# Substitutions in a minibinder against a winged helix transcriptional regulator

The target is a two-component transcriptional regulator of the winged helix family, or one domain of it, from the Microgenomates group.

Target sequence: MYKILVAEDDKLLANAYKVKLAREGYDVLIAADGNEVISTIDNFVPDLIVLDLIMPKTDGFLVLEHLKKSDKWKNVPVLVSSNLSQSEDIVRATKLGADDYIVKSDLSMKVLGDKIKALLLKKGTPKP

Starting 70-residue minibinder: GEPSGSRRERRRRLLRRLIEDYEDWLAYAARLILNDPDLRGNPEFMRIYRRSVPEKFREFMREFRRILRQ

The two are predicted to dock like this:
């Protein structure tokens, strides 16, 4: 069972992620800010992270940078989810090492599930 | 000192962005309900949904008033 850590401060969206991804067979943990990501990740040991760039008290770009500089976490796929469709945000996230990007205005739970599946298959092909 | 016209223009820009962000959230919340029977049928999700819509409006109004005071 793949483990998905979702960093999302919006309670409605976070619960939507949890309901839909759990139905798809994932073990889902919600972190409401960057401090919760950092404090939880060692215990949960996620196979993939969905990361909101805009969270209160936390710069999501800094969280992304931290994860991708960590020898322990840099190989865990990070799917960035953002309210903004600005190309500058997408370019910045990609340069920091984001593995894919979804704009929340284009978001459906099917699209989210498909992107998660694709990222896990891509990572898991050389690892049985 | 900044000229008052510049402050007024900054305030209008902040309000426009605030309004756009709120509209995007509403559209997103609506799409969750419209497009996903699993969410509509989940009592816990629906409880959170019913609380989240008015709470988001109150947050919007607080920020709207704060920007008007600048």
């Amino acid at each position: 069972m793949y483990k998905i850590l979702v960093a999302e401060d919006d309670k409605l969206l976070a619960n939507a992620y949890k309901v839909k991804l759990a139905r798809e067979g994932y073990d889902v943990l919600i972190a409401a800010d960057g401090n919760e990501v950092i404090s939880t990740i060692d215990n949960f040991v996620p196979d993939l992270i969905v990361l909101d760039l805009i969270m209160p008290k936390t710069d999501g770009f800094l969280v992304l940078e931290h994860l991708k500089k960590s020898d322990k976490w840099k190989n865990v796929p990070v799917l960035v989810s953002s309210n903004l469709s600005q190309s500058e945000d997408i370019v910045r996230a990609t340069k920091l090492g984001a593995d894919d990007y979804i704009v929340k205005s284009d978001l459906s739970m099917k699209v989210l599930g498909d992107k998660i599946k694709a990222l896990l298959l891509k990572k898991g092909t050389p690892k049985p | 000192g900044e000229p008052s016209g510049s402050r007024r223009e900054r305030r209008r820009r902040l309000l426009r962005r605030l309004i756009e962000d709120y509209e995007d959230w509403l559209a997103y919340a609506a799409r969750l309900i419209l497009n996903d029977p699993d969410l509509r049928g989940n009592p816990e999700f629906m409880r959170i949904y019913r609380r989240s819509v008015p709470e988001k409006f109150r947050e919007f109004m607080r920020e709207f008033r704060r920007i008007l005071r600048q």

The site comprises a nonpolar patch of target Leu12, Leu13, Ala16, Val19 and Leu107, bordered by the charged Asp10, Lys11, Lys20 and Arg23. The binder covers it with Trp25, Tyr28 and Leu32 from helix 1, Leu39 from helix 2, and Phe45, Ile48 and Tyr49 from helix 3. Binder Asp36 and Asp38 form salt bridges with target Lys20.

All structures and outcomes described here are computed, and none has been measured in the laboratory. Each variant is built from, and compared with, the best design so far, called the template.

## D24I

Binder Asp24, in helix 1, makes no lasting contact with the target. The predicted effect of D24I on binding is essentially null, and the template stays. The isoleucine only grazes target Asn83, perhaps burying too little surface to matter in this setting.

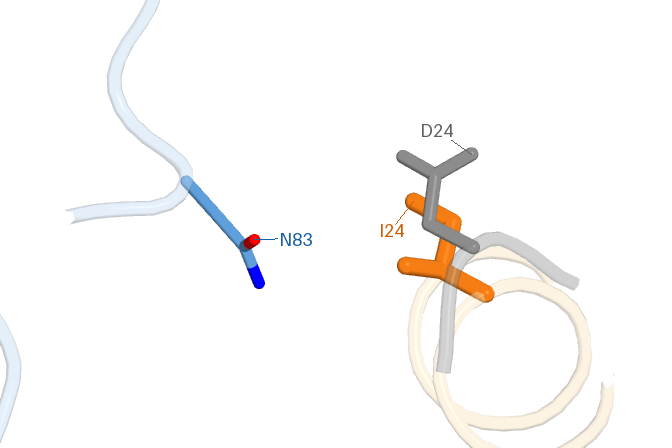
D24I beside target Asn83, with the old side chain gray, the new one orange and target residues blue. Throughout, dashed lines are the polar contacts of just the one model drawn; a bond that most other predictions lack is treated as absent in the text.

## W25H/L32V/L39R

Binder Trp25 hydrogen-bonds to target Asp10 and rests on Leu12. Binder Leu32 meets target Leu12 and Ala16, while binder Leu39 covers target Ala16, Val19 and Lys20. This variant's affinity is estimated to be far lower than the template's. No reliable bound arrangement emerges. Shrinking two nonpolar side chains and bringing a positive charge near target Lys20 could each contribute.

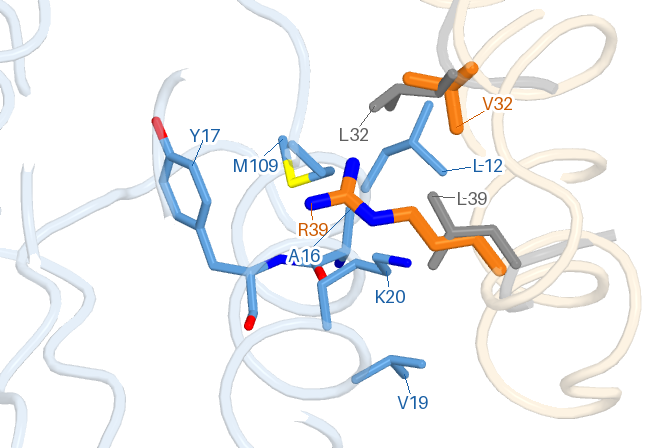
L39R and L32V superimposed on the template's pose, near target Leu12, Ala16, Val19 and Lys20.

## L32V

Here binder Leu32, which lies against target Leu12 and Ala16, is shortened on its own. If L32V is applied, binding is expected to stay about level, and the template is unchanged. Valine makes no persistent target contact, and binder Ile48 leaves target Leu12. These contacts appear dispensable in the starting design.

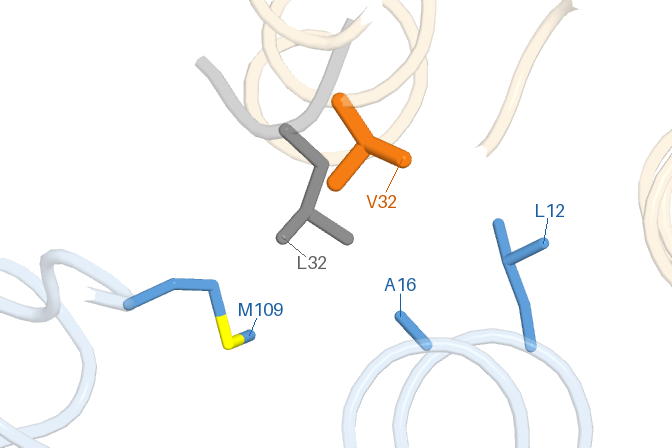
L32V with target Leu12, Ala16 and Met109.

## E44L

Binder Glu44, in helix 3, brushes target Asn15. What E44L produces in the prediction is nearly unaltered binding, so it is not retained. The leucine finds no steady partner, suggesting that this position is too peripheral for added hydrophobicity to help.

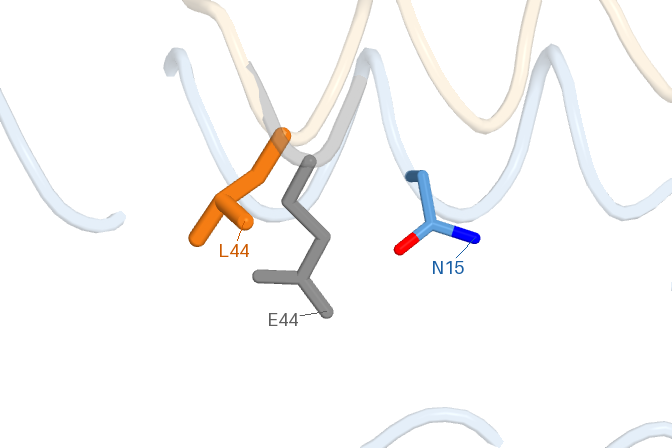
E44L with target Asn15.

## Y28L

Binder Tyr28, in helix 1, sits against target Leu13 and Leu107. The Y28L variant is predicted to bind far better and becomes the template. Leucine keeps the same partners, while binder Arg31 gains a hydrogen bond to the backbone of target Leu107 and binder Leu32 reaches target Met109. The smaller aliphatic side chain probably lets helix 1 settle more snugly, so that the benefit appears in its neighbors' contacts.

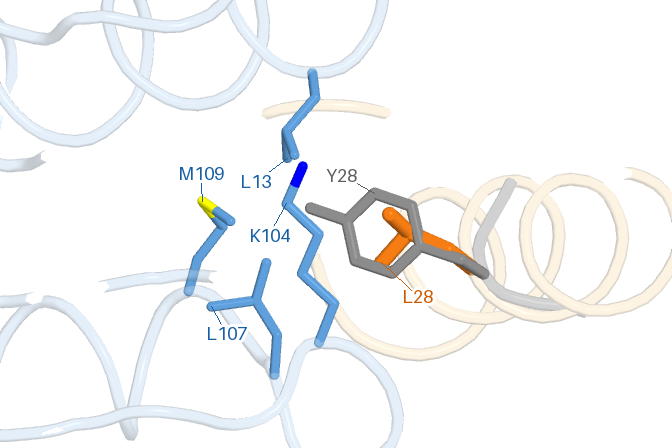
Y28L among target Leu13, Lys104, Leu107 and Met109.

## L28K

Lysine replaces the new binder Leu28, which contacts target Leu13 and Leu107. With L28K swapped in, the design ends up a weaker predicted binder. Lysine only skims target Leu13 and Lys104. Binder Arg31 loses its bond to target Leu107, and a salt bridge in the template between binder Lys56 and target Asp10 disappears. A charged tip presumably suits this leucine-lined surface poorly.

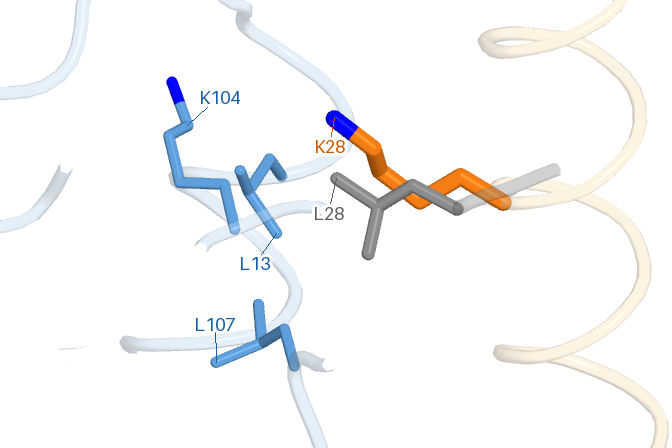
L28K with target Leu13, Lys104 and Leu107.

## L32V in the Y28L background

Binder Leu32 now touches target Met109 as well as Leu12 and Ala16. The computed effect of L32V on this template is unfavorable. Valine makes only glancing contact with target Leu13 and Ala16, and the salt bridge from binder Lys56 is lost. The same substitution is neutral in the starting design, which suggests that leucine's reach matters once Leu28 is present.

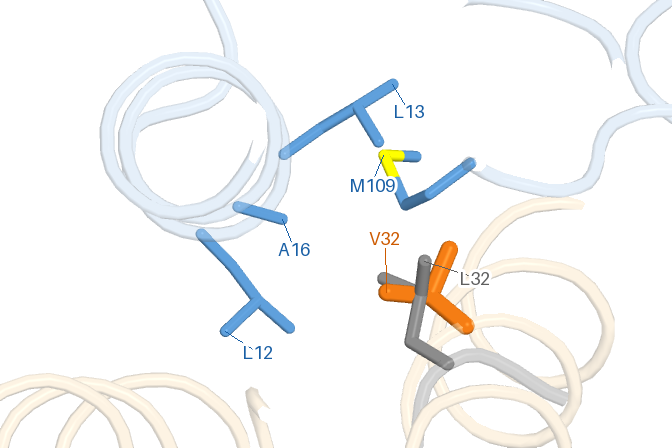
L32V with target Leu12, Leu13, Ala16 and Met109.

## L28Y/I33V/M61L

This variant restores tyrosine opposite target Leu13 and Leu107, and alters binder Ile33 in helix 1 and Met61 in helix 3, neither in steady target contact. If these substitutions are applied, binding is expected to fall. Tyr28 keeps the same partners and the other two remain uninvolved, but binder Arg31 loses its bond to target Leu107. This mirrors Y28L and makes the reversion the likely cause, although its companions may contribute.

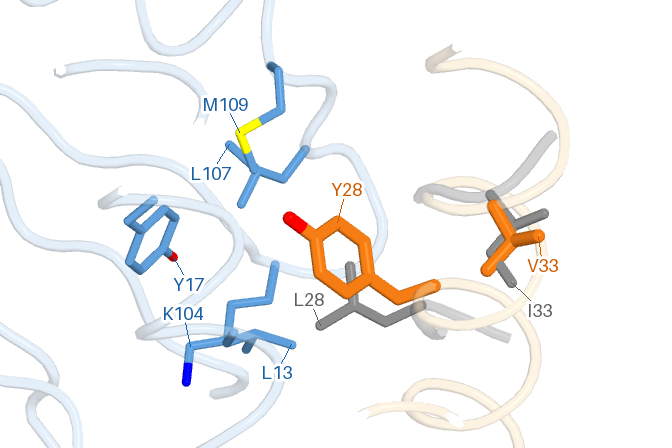
L28Y and I33V with target Leu13, Tyr17, Leu107 and Met109.

## D36L

Binder Asp36, in the loop after helix 1, pairs with target Lys20. What D36L produces is weaker modelled binding. Leucine reaches target Met109, but its position no longer supplies a salt bridge, and binder Asp38 also parts from Lys20. Binder Arg31 and Leu32 lose their holds on target Leu107 and Met109, respectively. The new nonpolar contact apparently cannot repay these losses.

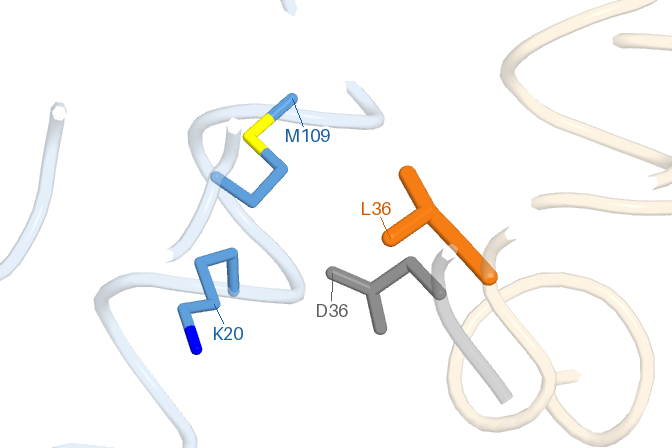
D36L with target Lys20 and Met109.

## L28H/L32Y/K56R

Binder Leu28 and Leu32 together cover target Leu12, Leu13, Ala16, Leu107 and Met109, while binder Lys56, in helix 3, pairs with target Asp10. The variant is predicted to bind worse. His28 hydrogen-bonds to the backbone of target Lys104, Tyr32 scarcely reaches target Leu107 and Met109, and Arg56 has no regular partner. Binder Arg31 again loses its bond to target Leu107. A new hydrogen bond seems poor compensation for the lost packing and charge pairing.

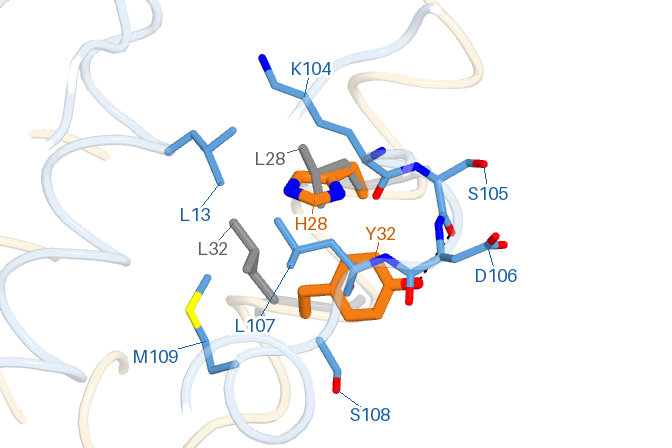
L32Y and L28H with target Leu13, Lys104, Leu107 and Met109.

## L14R/D24I/D36E

Binder Leu14 and Asp24, both in helix 1, lack stable target contacts, whereas binder Asp36 pairs with target Lys20. With all three substitutions swapped in, the design ends up a stronger predicted binder and becomes the template, retaining Y28L.

Arg14 stays out of the interface. Ile24 now lies against target Asn83, Lys104 and Ser105, and the longer Glu36 keeps the salt bridge while reaching target Met109. Binder Asp21 gains a hydrogen bond to target Asn83, and binder Asp38 adds packing against target Lys20. Wider coverage with the loop's charge preserved is a plausible explanation. No single substitution can take the credit, particularly as D24I alone is neutral in the starting design.

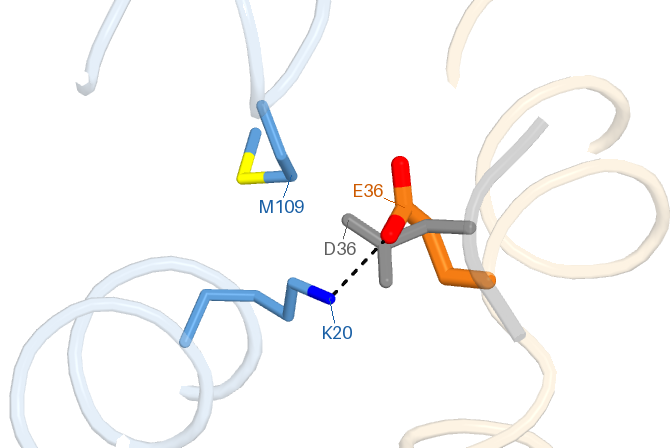
D36E with target Lys20 and Met109.

## A29G/E36R/I48Q

Binder Ala29, in helix 1, grazes target Leu12, and binder Glu36 engages target Lys20 and Met109. Binder Ile48 rests on target Lys11, Leu12 and Asn15. The predicted effect of these substitutions is strongly unfavorable, and the variant cannot be placed on the target with confidence. Glycine may loosen the helix, arginine may repel target Lys20, and glutamine may weaken nonpolar packing, but their shares are unknown.

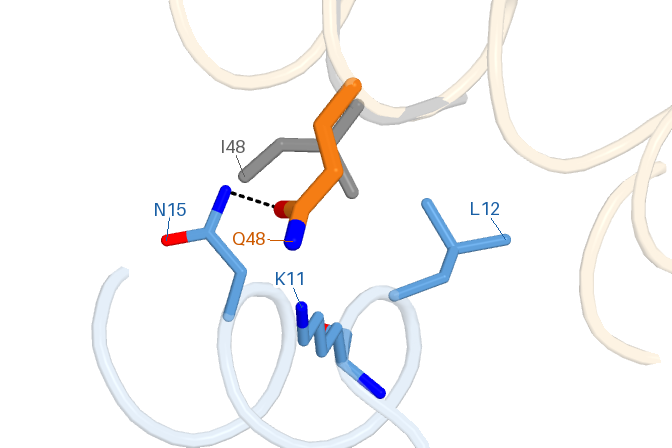
I48Q with target Lys11, Leu12 and Asn15.

## I24Q/L28H/E44S

Binder Ile24 contacts target Asn83, Lys104 and Ser105, binder Leu28 meets target Leu13 and Leu107, and binder Glu44 brushes target Asn15. The variant's estimated affinity is far below the template's. Gln24 hardly reaches Asn83, His28 retains only Leu13, and Ser44 remains marginal. Binder Asp21, Arg31 and Leu32 lose their links to target Asn83, Leu107 and Met109, respectively. The polar replacements in helix 1 probably unseat this side of the interface.

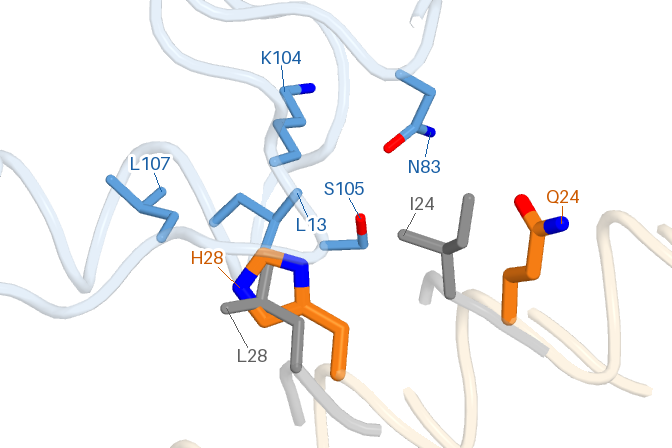
L28H and I24Q with target Leu13, Asn83, Lys104, Ser105 and Leu107.

## L28I/E44P/I48F

Binder Leu28 faces target Leu13 and Leu107, binder Glu44 lies near target Asn15, and binder Ile48 covers target Lys11, Leu12 and Asn15. If these substitutions are applied, binding is expected to drop sharply. Ile28 shifts to target Lys104, which binder Ile24 relinquishes. Pro44 has no lasting contact, Phe48 keeps the old partners, and binder Leu32 and Ser52 gain contact with target Leu12. The contacts alone do not explain so large a drop. Isoleucine's branching may fit poorly, and proline may disturb helix 3.

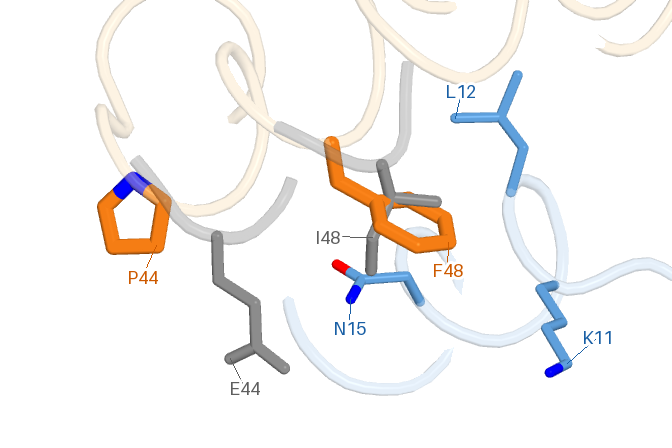
I48F and E44P with target Lys11, Leu12 and Asn15.

## I24K/L32A/F45I

Binder Ile24 sits against target Asn83, Lys104 and Ser105, binder Leu32 against target Ala16 and Met109, and binder Phe45 against target Leu12, Asn15 and Ala16. What this combination produces is much weaker predicted binding. Lys24 disengages, Ala32 only skims target Leu13 and Met109, and Ile45 meets target Asn15 and Val19. Other contacts rearrange: binder Arg31 gains a bond to the backbone of target Ser105, for example, while binder Asp21 loses target Asn83. The loss of fitted nonpolar bulk likely outweighs the gains.

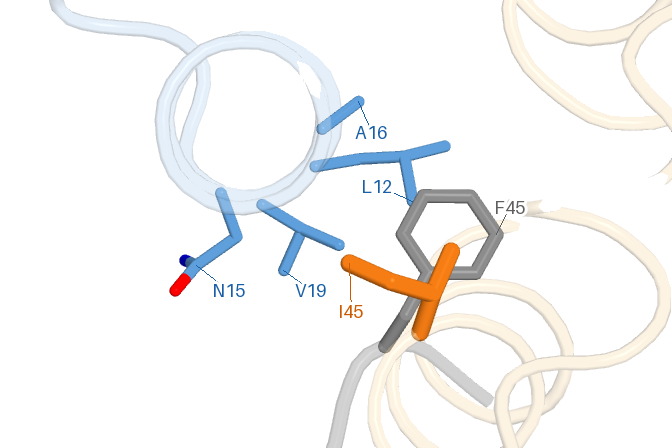
F45I with target Leu12, Asn15, Ala16 and Val19.

## I24V/R31Y/E36I

Binder Ile24 covers target Asn83, Lys104 and Ser105, and binder Arg31 hydrogen-bonds to the target backbone at Lys104 and Leu107. Binder Glu36 engages target Lys20 and Met109. The variant is predicted to bind far worse, with no dependable pose. Tyrosine is unlikely to reproduce arginine's bonding pattern, and isoleucine cannot form a salt bridge, so the loss of polar anchors may be responsible, possibly aided by valine's shorter reach.

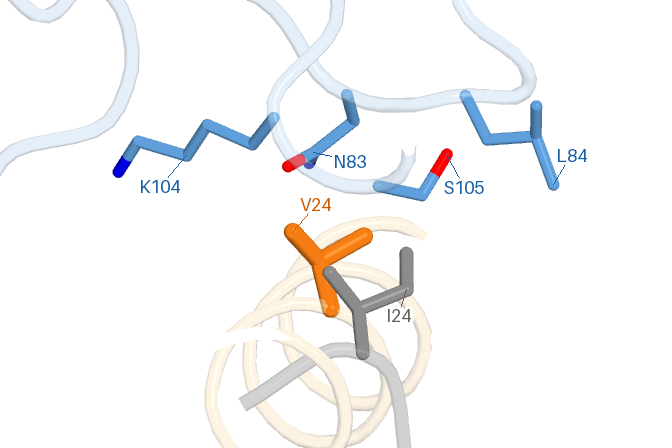
I24V with target Asn83, Leu84, Lys104 and Ser105.

## E44S/F45E/Y49E

In helix 3, binder Glu44 grazes target Asn15, binder Phe45 covers target Leu12, Asn15 and Ala16, and binder Tyr49 also leans on Leu12. With these substitutions swapped in, the design ends up a far weaker predicted binder. Its position on the target is uncertain. Replacing aromatic rings with carboxylates probably removes the cover over target Leu12 and makes burial there costly.

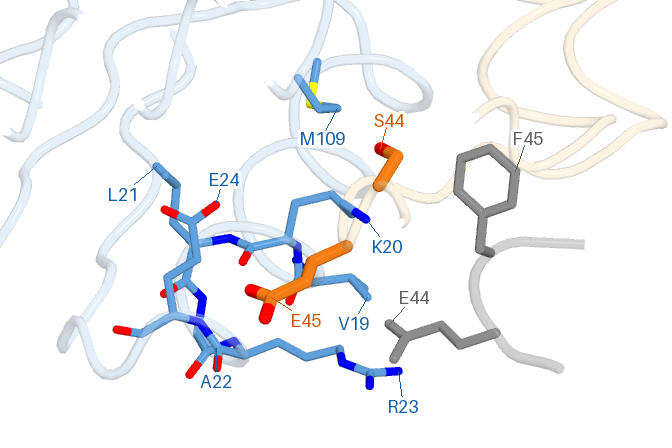
F45E and E44S superimposed on the template's pose, with target Val19, Lys20, Arg23 and Met109.

## The resulting design and what the target favors

The best design overall is L14R/D24I/Y28L/D36E, which is predicted to bind far better than the starting design and has a confidently modelled interface.

Final sequence: GEPSGSRRERRRRRLRRLIEDYEIWLALAARLILNEPDLRGNPEFMRIYRRSVPEKFREFMREFRRILRQ

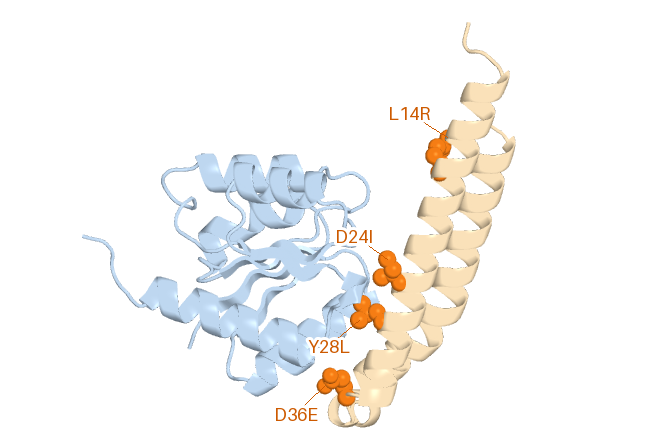
The whole final complex, with the target pale blue, the binder pale orange and side chains that differ from the start as orange spheres.

The predictions favor a nonpolar binder face of well-matched size. The clearest preference is for leucine at position 28, against target Leu13 and Leu107, over tyrosine or lysine. With Leu28 present, position 32 favors leucine over valine, reaching target Ala16 and Met109. Binder Trp25, Leu39, Phe45, Ile48 and Tyr49 cover the target helix around Leu12 and Ala16, and binder Ile24 extends the interface toward target Asn83 and Ser105. Support for these latter side chains comes only from their contacts and from combined substitutions.

Around this face, the predictions favor complementary polar groups: acids at binder positions 36 and 38 for target Lys20, with the latter also pairing with Arg23; binder Arg31 for the target backbone at Lys104 and Leu107; binder Trp25 and Lys56 for target Asp10; and binder Asp21 for target Asn83. They disfavor charge within the nonpolar face, removal of the acid at position 36, and combinations that shrink or polarize several packing residues. A substitution that appears neutral on one template needs reassessing when its neighbors change.